# An antibody against the strands and loops of a cupin domain

A tryptophan sits in a loop beside a patch of β-strands, offering a broad aromatic face in a site otherwise rich in charged and hydroxyl-bearing side chains. The target is an (S)-ureidoglycine aminohydrolase cupin domain-containing protein from Nocardioides, and the binder is an antibody Fv. All structures and effects on binding here are computed, not measured, and may be mistaken.

Target sequence: MAAQPRVLTTDAFSVALTEESHPGIWVDGGWPTARAALLADLGGAGVSVWEMTDGVVSDIENDECLLILSGAGTVSFEDGERIELGPGVCLRVHAGDRTEWTVLVTLRALIVTSR

Starting antibody: VH: EVQLVESGGGLIQPGGSLRLSCVVSGFPVDANTISWIRQAPGKGLEWVSVILSNGKTNYADSVKGRFTISRDSSQNTLYLQMNSLRAEDTAVYYCARFFVGFDAWGQGTLVTVSS VL: DIQMTQSPSPLSASVGDRVTITCQASQDIDNGLNWYQQKPGKAPKLLIHDASNLEAGVPSRFSGSGSGTDFTFTISSLQPEDIATYYCQQMYSPPVTFGGGTKVEIK

Antibody residues carry HC or LC, for heavy or light chain, and are numbered sequentially along each chain. Residues without a prefix belong to the target.

In the starting model, CDR-H1 lies along E78, D79, G80 and R82 and reaches E100. CDR-H2 spans V27, D28, V56, E100 and T102, while CDR-H3 stretches from I25 across S58 and I60 to R98. CDR-L3 touches I25, the tryptophan W26, and W31. Each trial is compared with the baseline, the best design up to that point.

## CDR-H3 between R98 and S58

Trial 1 combines HC F99->L with HC D103->T and is predicted to boost binding. The leucine keeps the phenylalanine's packing against E78, R98 and T99, adds E100, and moves its backbone hydrogen bond from S58 to R98. HC T103 rests against R98 where the aspartate formed a salt bridge, and HC D30 gains a salt bridge to R82. The more compact leucine may let the loop settle better, though neither mutation is tested alone. Both enter the baseline.

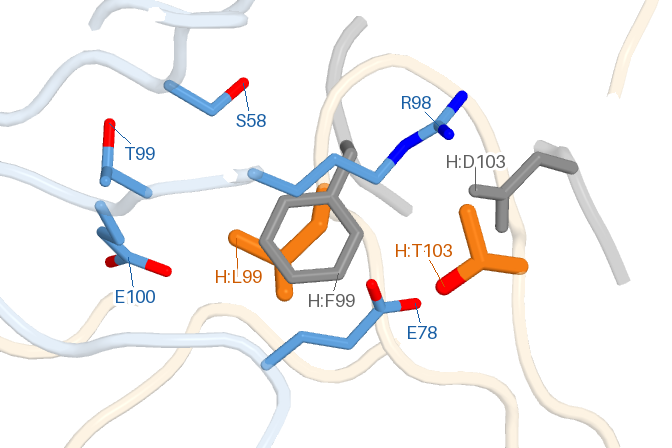
HC F99->L and HC D103->T, with old side chains in gray, new ones in orange, and target residues S58, E78, R98, T99 and E100 in blue. Throughout, dashed lines are the polar contacts of just the one model drawn; the discussion ignores those that don't recur across predictions.

In trial 2, HC F98->R and LC D50->N leave predicted binding about the same. The arginine gives up the ring's packing on I25 and W26 but hydrogen-bonds to S58, plausibly an even trade. LC residue 50 only grazes the target in either form. The baseline stays.

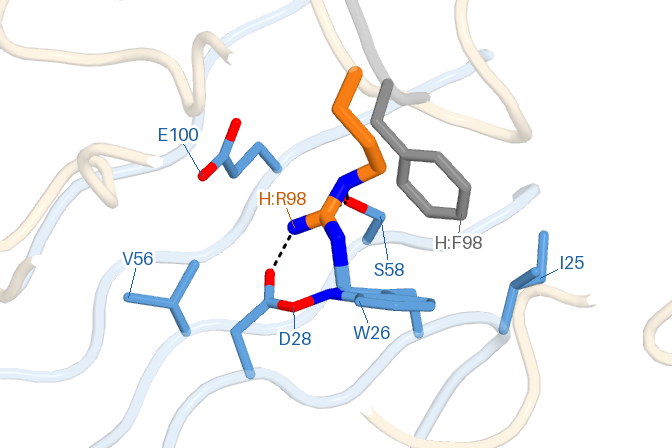
HC F98->R with target I25, W26, S58 and neighboring residues.

## CDR-H1 and its neighbors along the strands

HC T33->S with LC N31->D, trial 3, is predicted to diminish binding. Serine preserves both hydrogen bonds to E100 but, lacking threonine's methyl group, no longer packs on W26. HC N32 also loses its bond to E100. Since LC residue 31 makes no steady contact either way, the serine is the likelier cause.

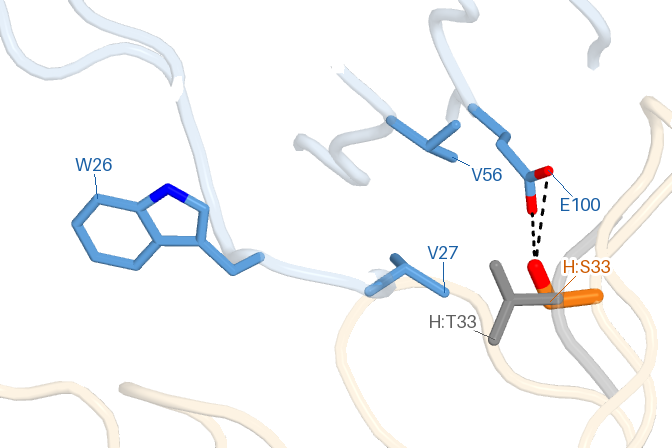
HC T33->S with target W26, V27, V56 and E100.

Trial 4 pairs HC A31->L with HC L52->I, and predicted binding falls sharply. HC L31 still touches R82 but loses the alanine's backbone hydrogen bond to S76, and the neighboring HC D30 salt bridge disappears. HC I52 keeps D28 and V56 while exchanging W26 for V27. Extra bulk may displace CDR-H1, or the β-branched isoleucine may fit less well than leucine.

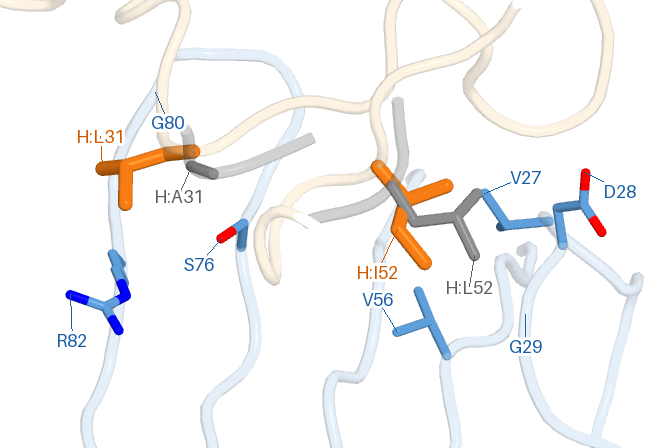
HC A31->L and HC L52->I with target V27, D28, V56, S76 and R82.

Trial 5 introduces HC N32->H and HC N58->H, which together are predicted to boost binding. Where the asparagine bonded to E100, HC H32 packs against S76 and F77 and hydrogen-bonds to the F77 backbone. HC H58 reaches D28 from a position that had no steady contact. An imidazole offers both a flat face and polar nitrogens, which may suit these partly polar surfaces, but the credit cannot be divided. Both histidines are carried forward.

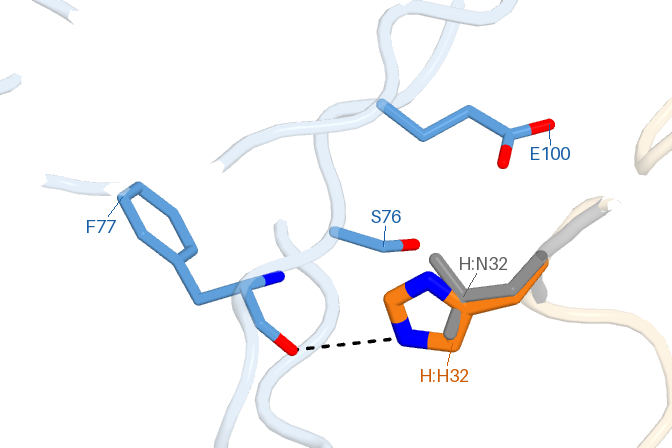
HC N32->H with target S76, F77 and E100.

## The W26 loop and the adjoining strands

With HC N54->D and HC F98->L in trial 6, binding is predicted to diminish. In this baseline HC F98 spans W26 and S58, whereas leucine reaches only I25. HC D54 packs on V56 as the asparagine did, but brings a negative charge toward an already acidic region. Either the shorter reach or the charge could be responsible.

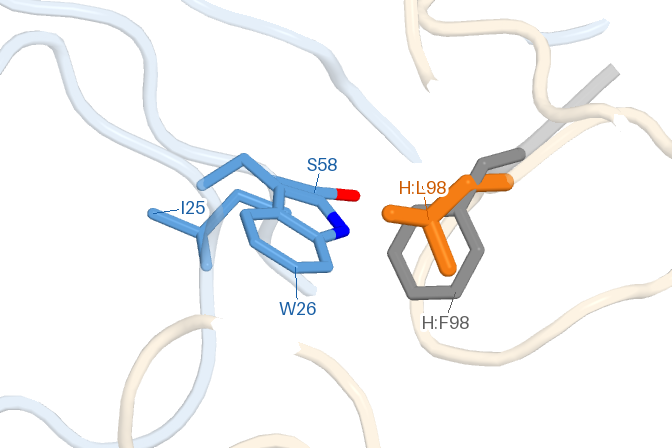
HC F98->L with target I25, W26 and S58.

Trial 7, HC A31->H plus HC F98->N, is also predicted to diminish binding. The histidine retains the S76 and R82 contacts and adds a hydrogen bond to the G80 backbone. HC N98, like the leucine before it, leaves W26 and S58 for I25, and HC L99 loses its backbone bond to R98. The repeated pattern suggests that HC position 98 needs a larger side chain.

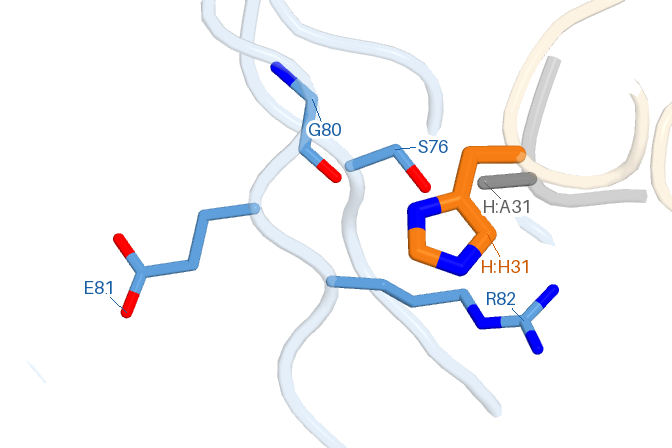
HC A31->H with target S76, G80, E81 and R82.

## The charged residues around the site

Trial 8 makes HC K56->H and HC L99->V, at a predicted cost to binding. HC H56 adds a hydrogen bond to the lysine's packing on D28, but HC H58 loses its contact there. HC V99 holds on to R98 and T99 while dropping E78 and E100, so valine is probably too short to fill the space that leucine occupies.

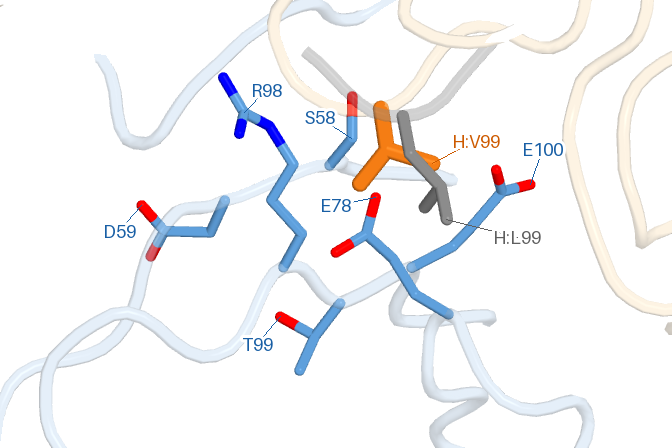
HC L99->V with target E78, R98, T99 and E100.

HC D30->E and HC S53->D are predicted to diminish binding in trial 9. Despite keeping the charge, the longer HC E30 loses the salt bridge and only brushes R82. HC D53 still bonds to T102, but replaces the serine's hydrogen bonds to E100 with a close approach of two negative charges. Both changes look unfavorable.

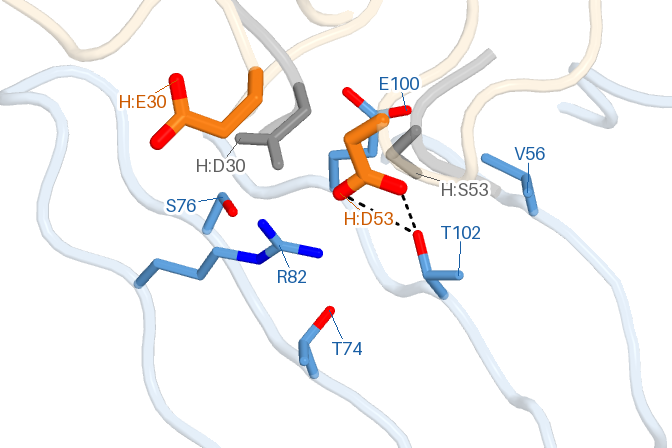
HC D30->E and HC S53->D with target R82, E100 and T102.

Predicted binding is essentially unchanged by trial 10, HC P28->L with LC E55->M. The leucine abandons the proline's contact with G80 and scarcely reaches R82. The methionine lies against R98 in place of a salt bridge, so that ion pair appears replaceable. HC T33 also loses W26 here, a caution against blaming that contact alone for trial 3. Neither mutation is kept.

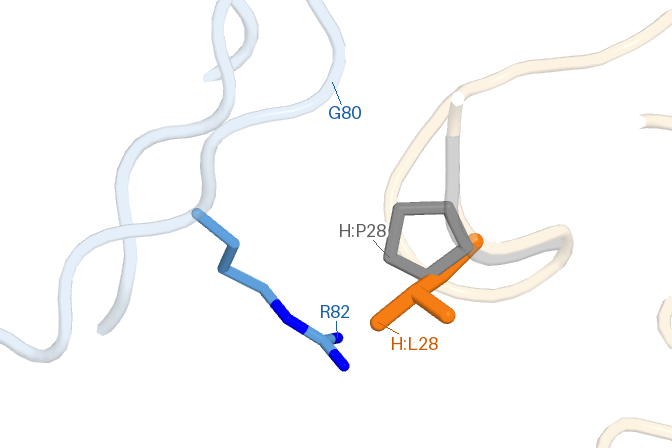
HC P28->L with target G80 and R82.

Trial 11 tests HC P28->V with HC L99->E and is predicted to diminish binding. HC V28 keeps G80 and adds D79 and a backbone hydrogen bond to E78. HC E99 forms a salt bridge with R98 and reaches S58 and I60, but leaves E78, T99 and E100. The whole pose shifts, and HC H32 loses its hold on S76 and F77. The new bonds apparently do not repay what the rearrangement costs.

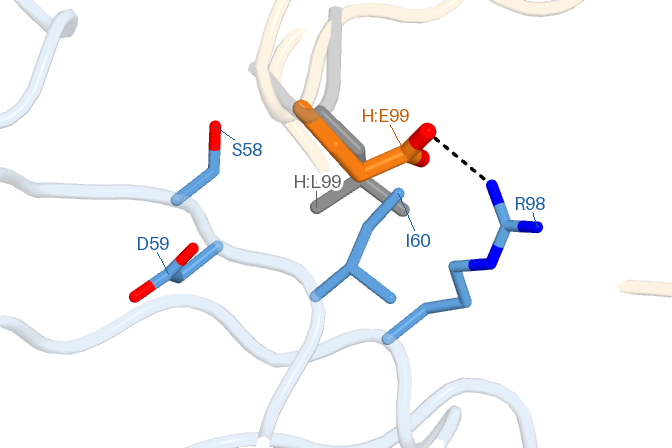
HC L99->E with target S58, D59, I60 and R98, the old binder laid onto the new pose.

A large drop in predicted binding follows HC D30->Q and HC T33->N in trial 12. The neutral glutamine cannot form the salt bridge and hardly meets R82. HC N33 keeps only the backbone bond to E100, losing the threonine's side-chain bond and its packing on W26, while HC S53 loses its backbone bond to E100. Weakening two polar anchors at once may explain the size of the loss.

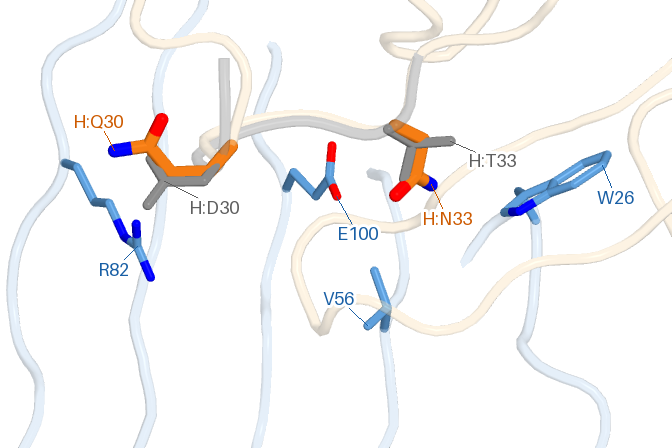
HC D30->Q and HC T33->N with target W26, V56, R82 and E100.

## CDR-H3 over S58 and I60

Trial 13 brings HC P28->A and HC F98->W, with no clear change in predicted binding. The alanine loses G80 and makes little other contact. The tryptophan leaves W26, packs on I25 and hydrogen-bonds to S58. Phenylalanine, arginine and tryptophan can all reach S58, whereas leucine and asparagine do not, so that reach may matter more than aromaticity. The baseline is retained.

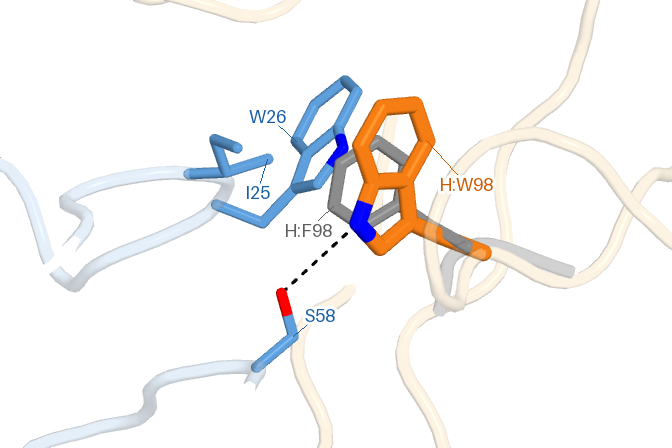
HC F98->W with target I25, W26 and S58.

HC L52->E together with HC V100->T, trial 14, is predicted to diminish binding. HC T100 keeps the valine's backbone bonds to S58 and R98 and its packing on I60, and adds hydrogen bonds to S58 and the D59 backbone. HC E52 bonds to the D28 backbone, but loses W26 and places its charge near the D28 carboxylate. Repulsion and the cost of burying polar groups may outweigh the added bonds.

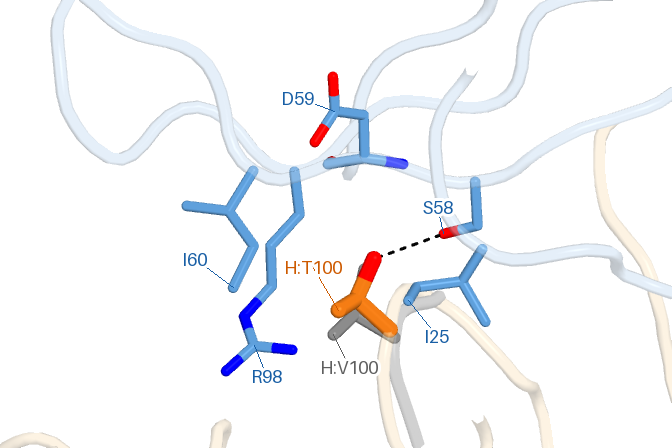
HC V100->T with target I25, S58, D59, I60 and R98.

## CDR-H2 at E100 and T102

In trial 15, HC S53->A and HC N54->R are predicted to diminish binding greatly. Alanine has no hydroxyl, and the serine's bonds to E100 and T102 all disappear. HC R54 leaves V56 to pack on T102 and L104 and form a salt bridge with E84. That ion pair seems a poor exchange for the serine's network.

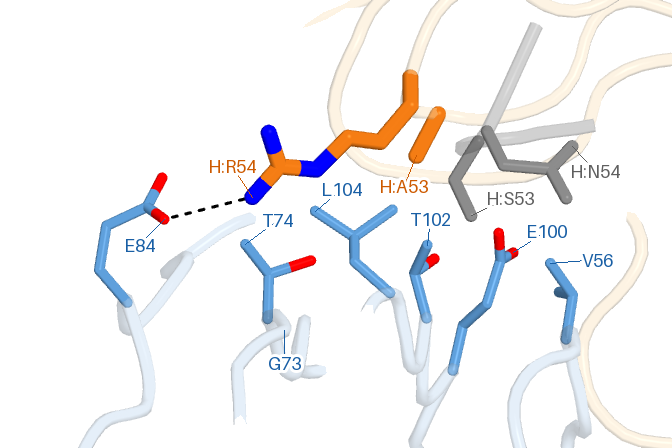
HC S53->A and HC N54->R with target V56, E84, E100, T102 and L104.

Trial 16 uses HC S53->T and HC N54->S, and predicted binding again falls steeply. Threonine has a hydroxyl, yet it makes none of the serine's bonds and only skims E100, perhaps because its methyl group does not fit. HC S54 has no steady contact, and both it and HC L52 lose V56.

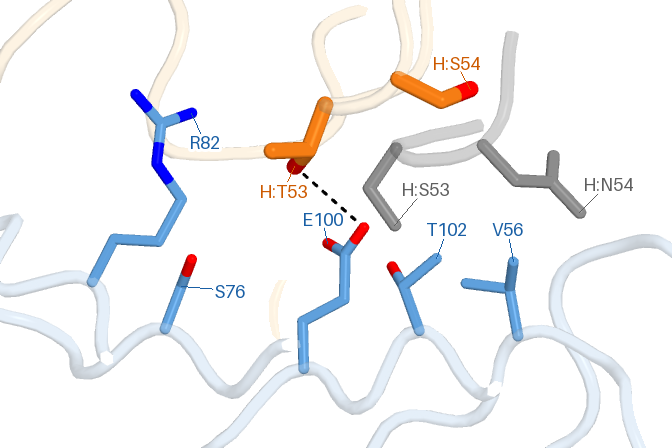
HC S53->T and HC N54->S with target V56, E100 and T102.

For trial 17, HC S53->D with LC Y92->H, the prediction is much weaker binding. As in trial 9, the aspartate bonds to T102 but sets its charge against E100. LC residue 92 only grazes W31 as tyrosine or histidine, which points toward the aspartate. The contacts do not explain why this loss exceeds that of trial 9.

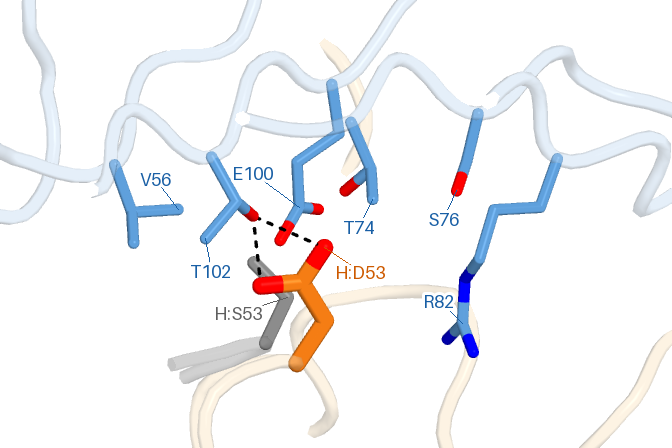
HC S53->D with target E100, T102 and neighboring residues.

## The whole interface

The best design is the baseline established in trial 5, carrying HC N32->H, HC N58->H, HC F99->L and HC D103->T. It is predicted to bind far better than the start, and its interface is modelled with confidence.

Final antibody: VH: EVQLVESGGGLIQPGGSLRLSCVVSGFPVDAHTISWIRQAPGKGLEWVSVILSNGKTHYADSVKGRFTISRDSSQNTLYLQMNSLRAEDTAVYYCARFLVGFTAWGQGTLVTVSS VL: DIQMTQSPSPLSASVGDRVTITCQASQDIDNGLNWYQQKPGKAPKLLIHDASNLEAGVPSRFSGSGSGTDFTFTISSLQPEDIATYYCQQMYSPPVTFGGGTKVEIK

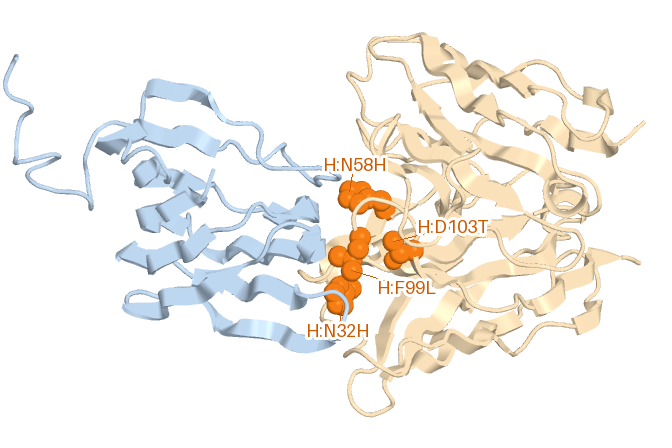
The final complex, with the target in pale blue, the binder in pale orange, and side chains that differ from the start as orange spheres.

Because mutations come in pairs, preferences at single positions remain inferences. The predictions favor small hydroxyl-bearing residues at E100: HC S53, which also bonds to T102, and HC T33, which also touches W26. Every design replacing either does worse. Beside them, they favor the short acid HC D30 paired with R82, alanine at HC 31, and histidines at HC 32 and HC 58, against S76 and F77 and against D28 respectively.

For packing, they favor HC L52 across W26, D28 and V56, HC L99 among E78, R98, T99 and E100, and HC V100 over S58 to I60, with HC T103 against R98. HC position 98 appears to need a large side chain that reaches S58, while HC 28 and LC 55 seem more tolerant.

The predictions argue against acids next to E100 or D28, against shortening HC 98 or HC 99, and against giving up well-fitted contacts merely to add a hydrogen bond or salt bridge.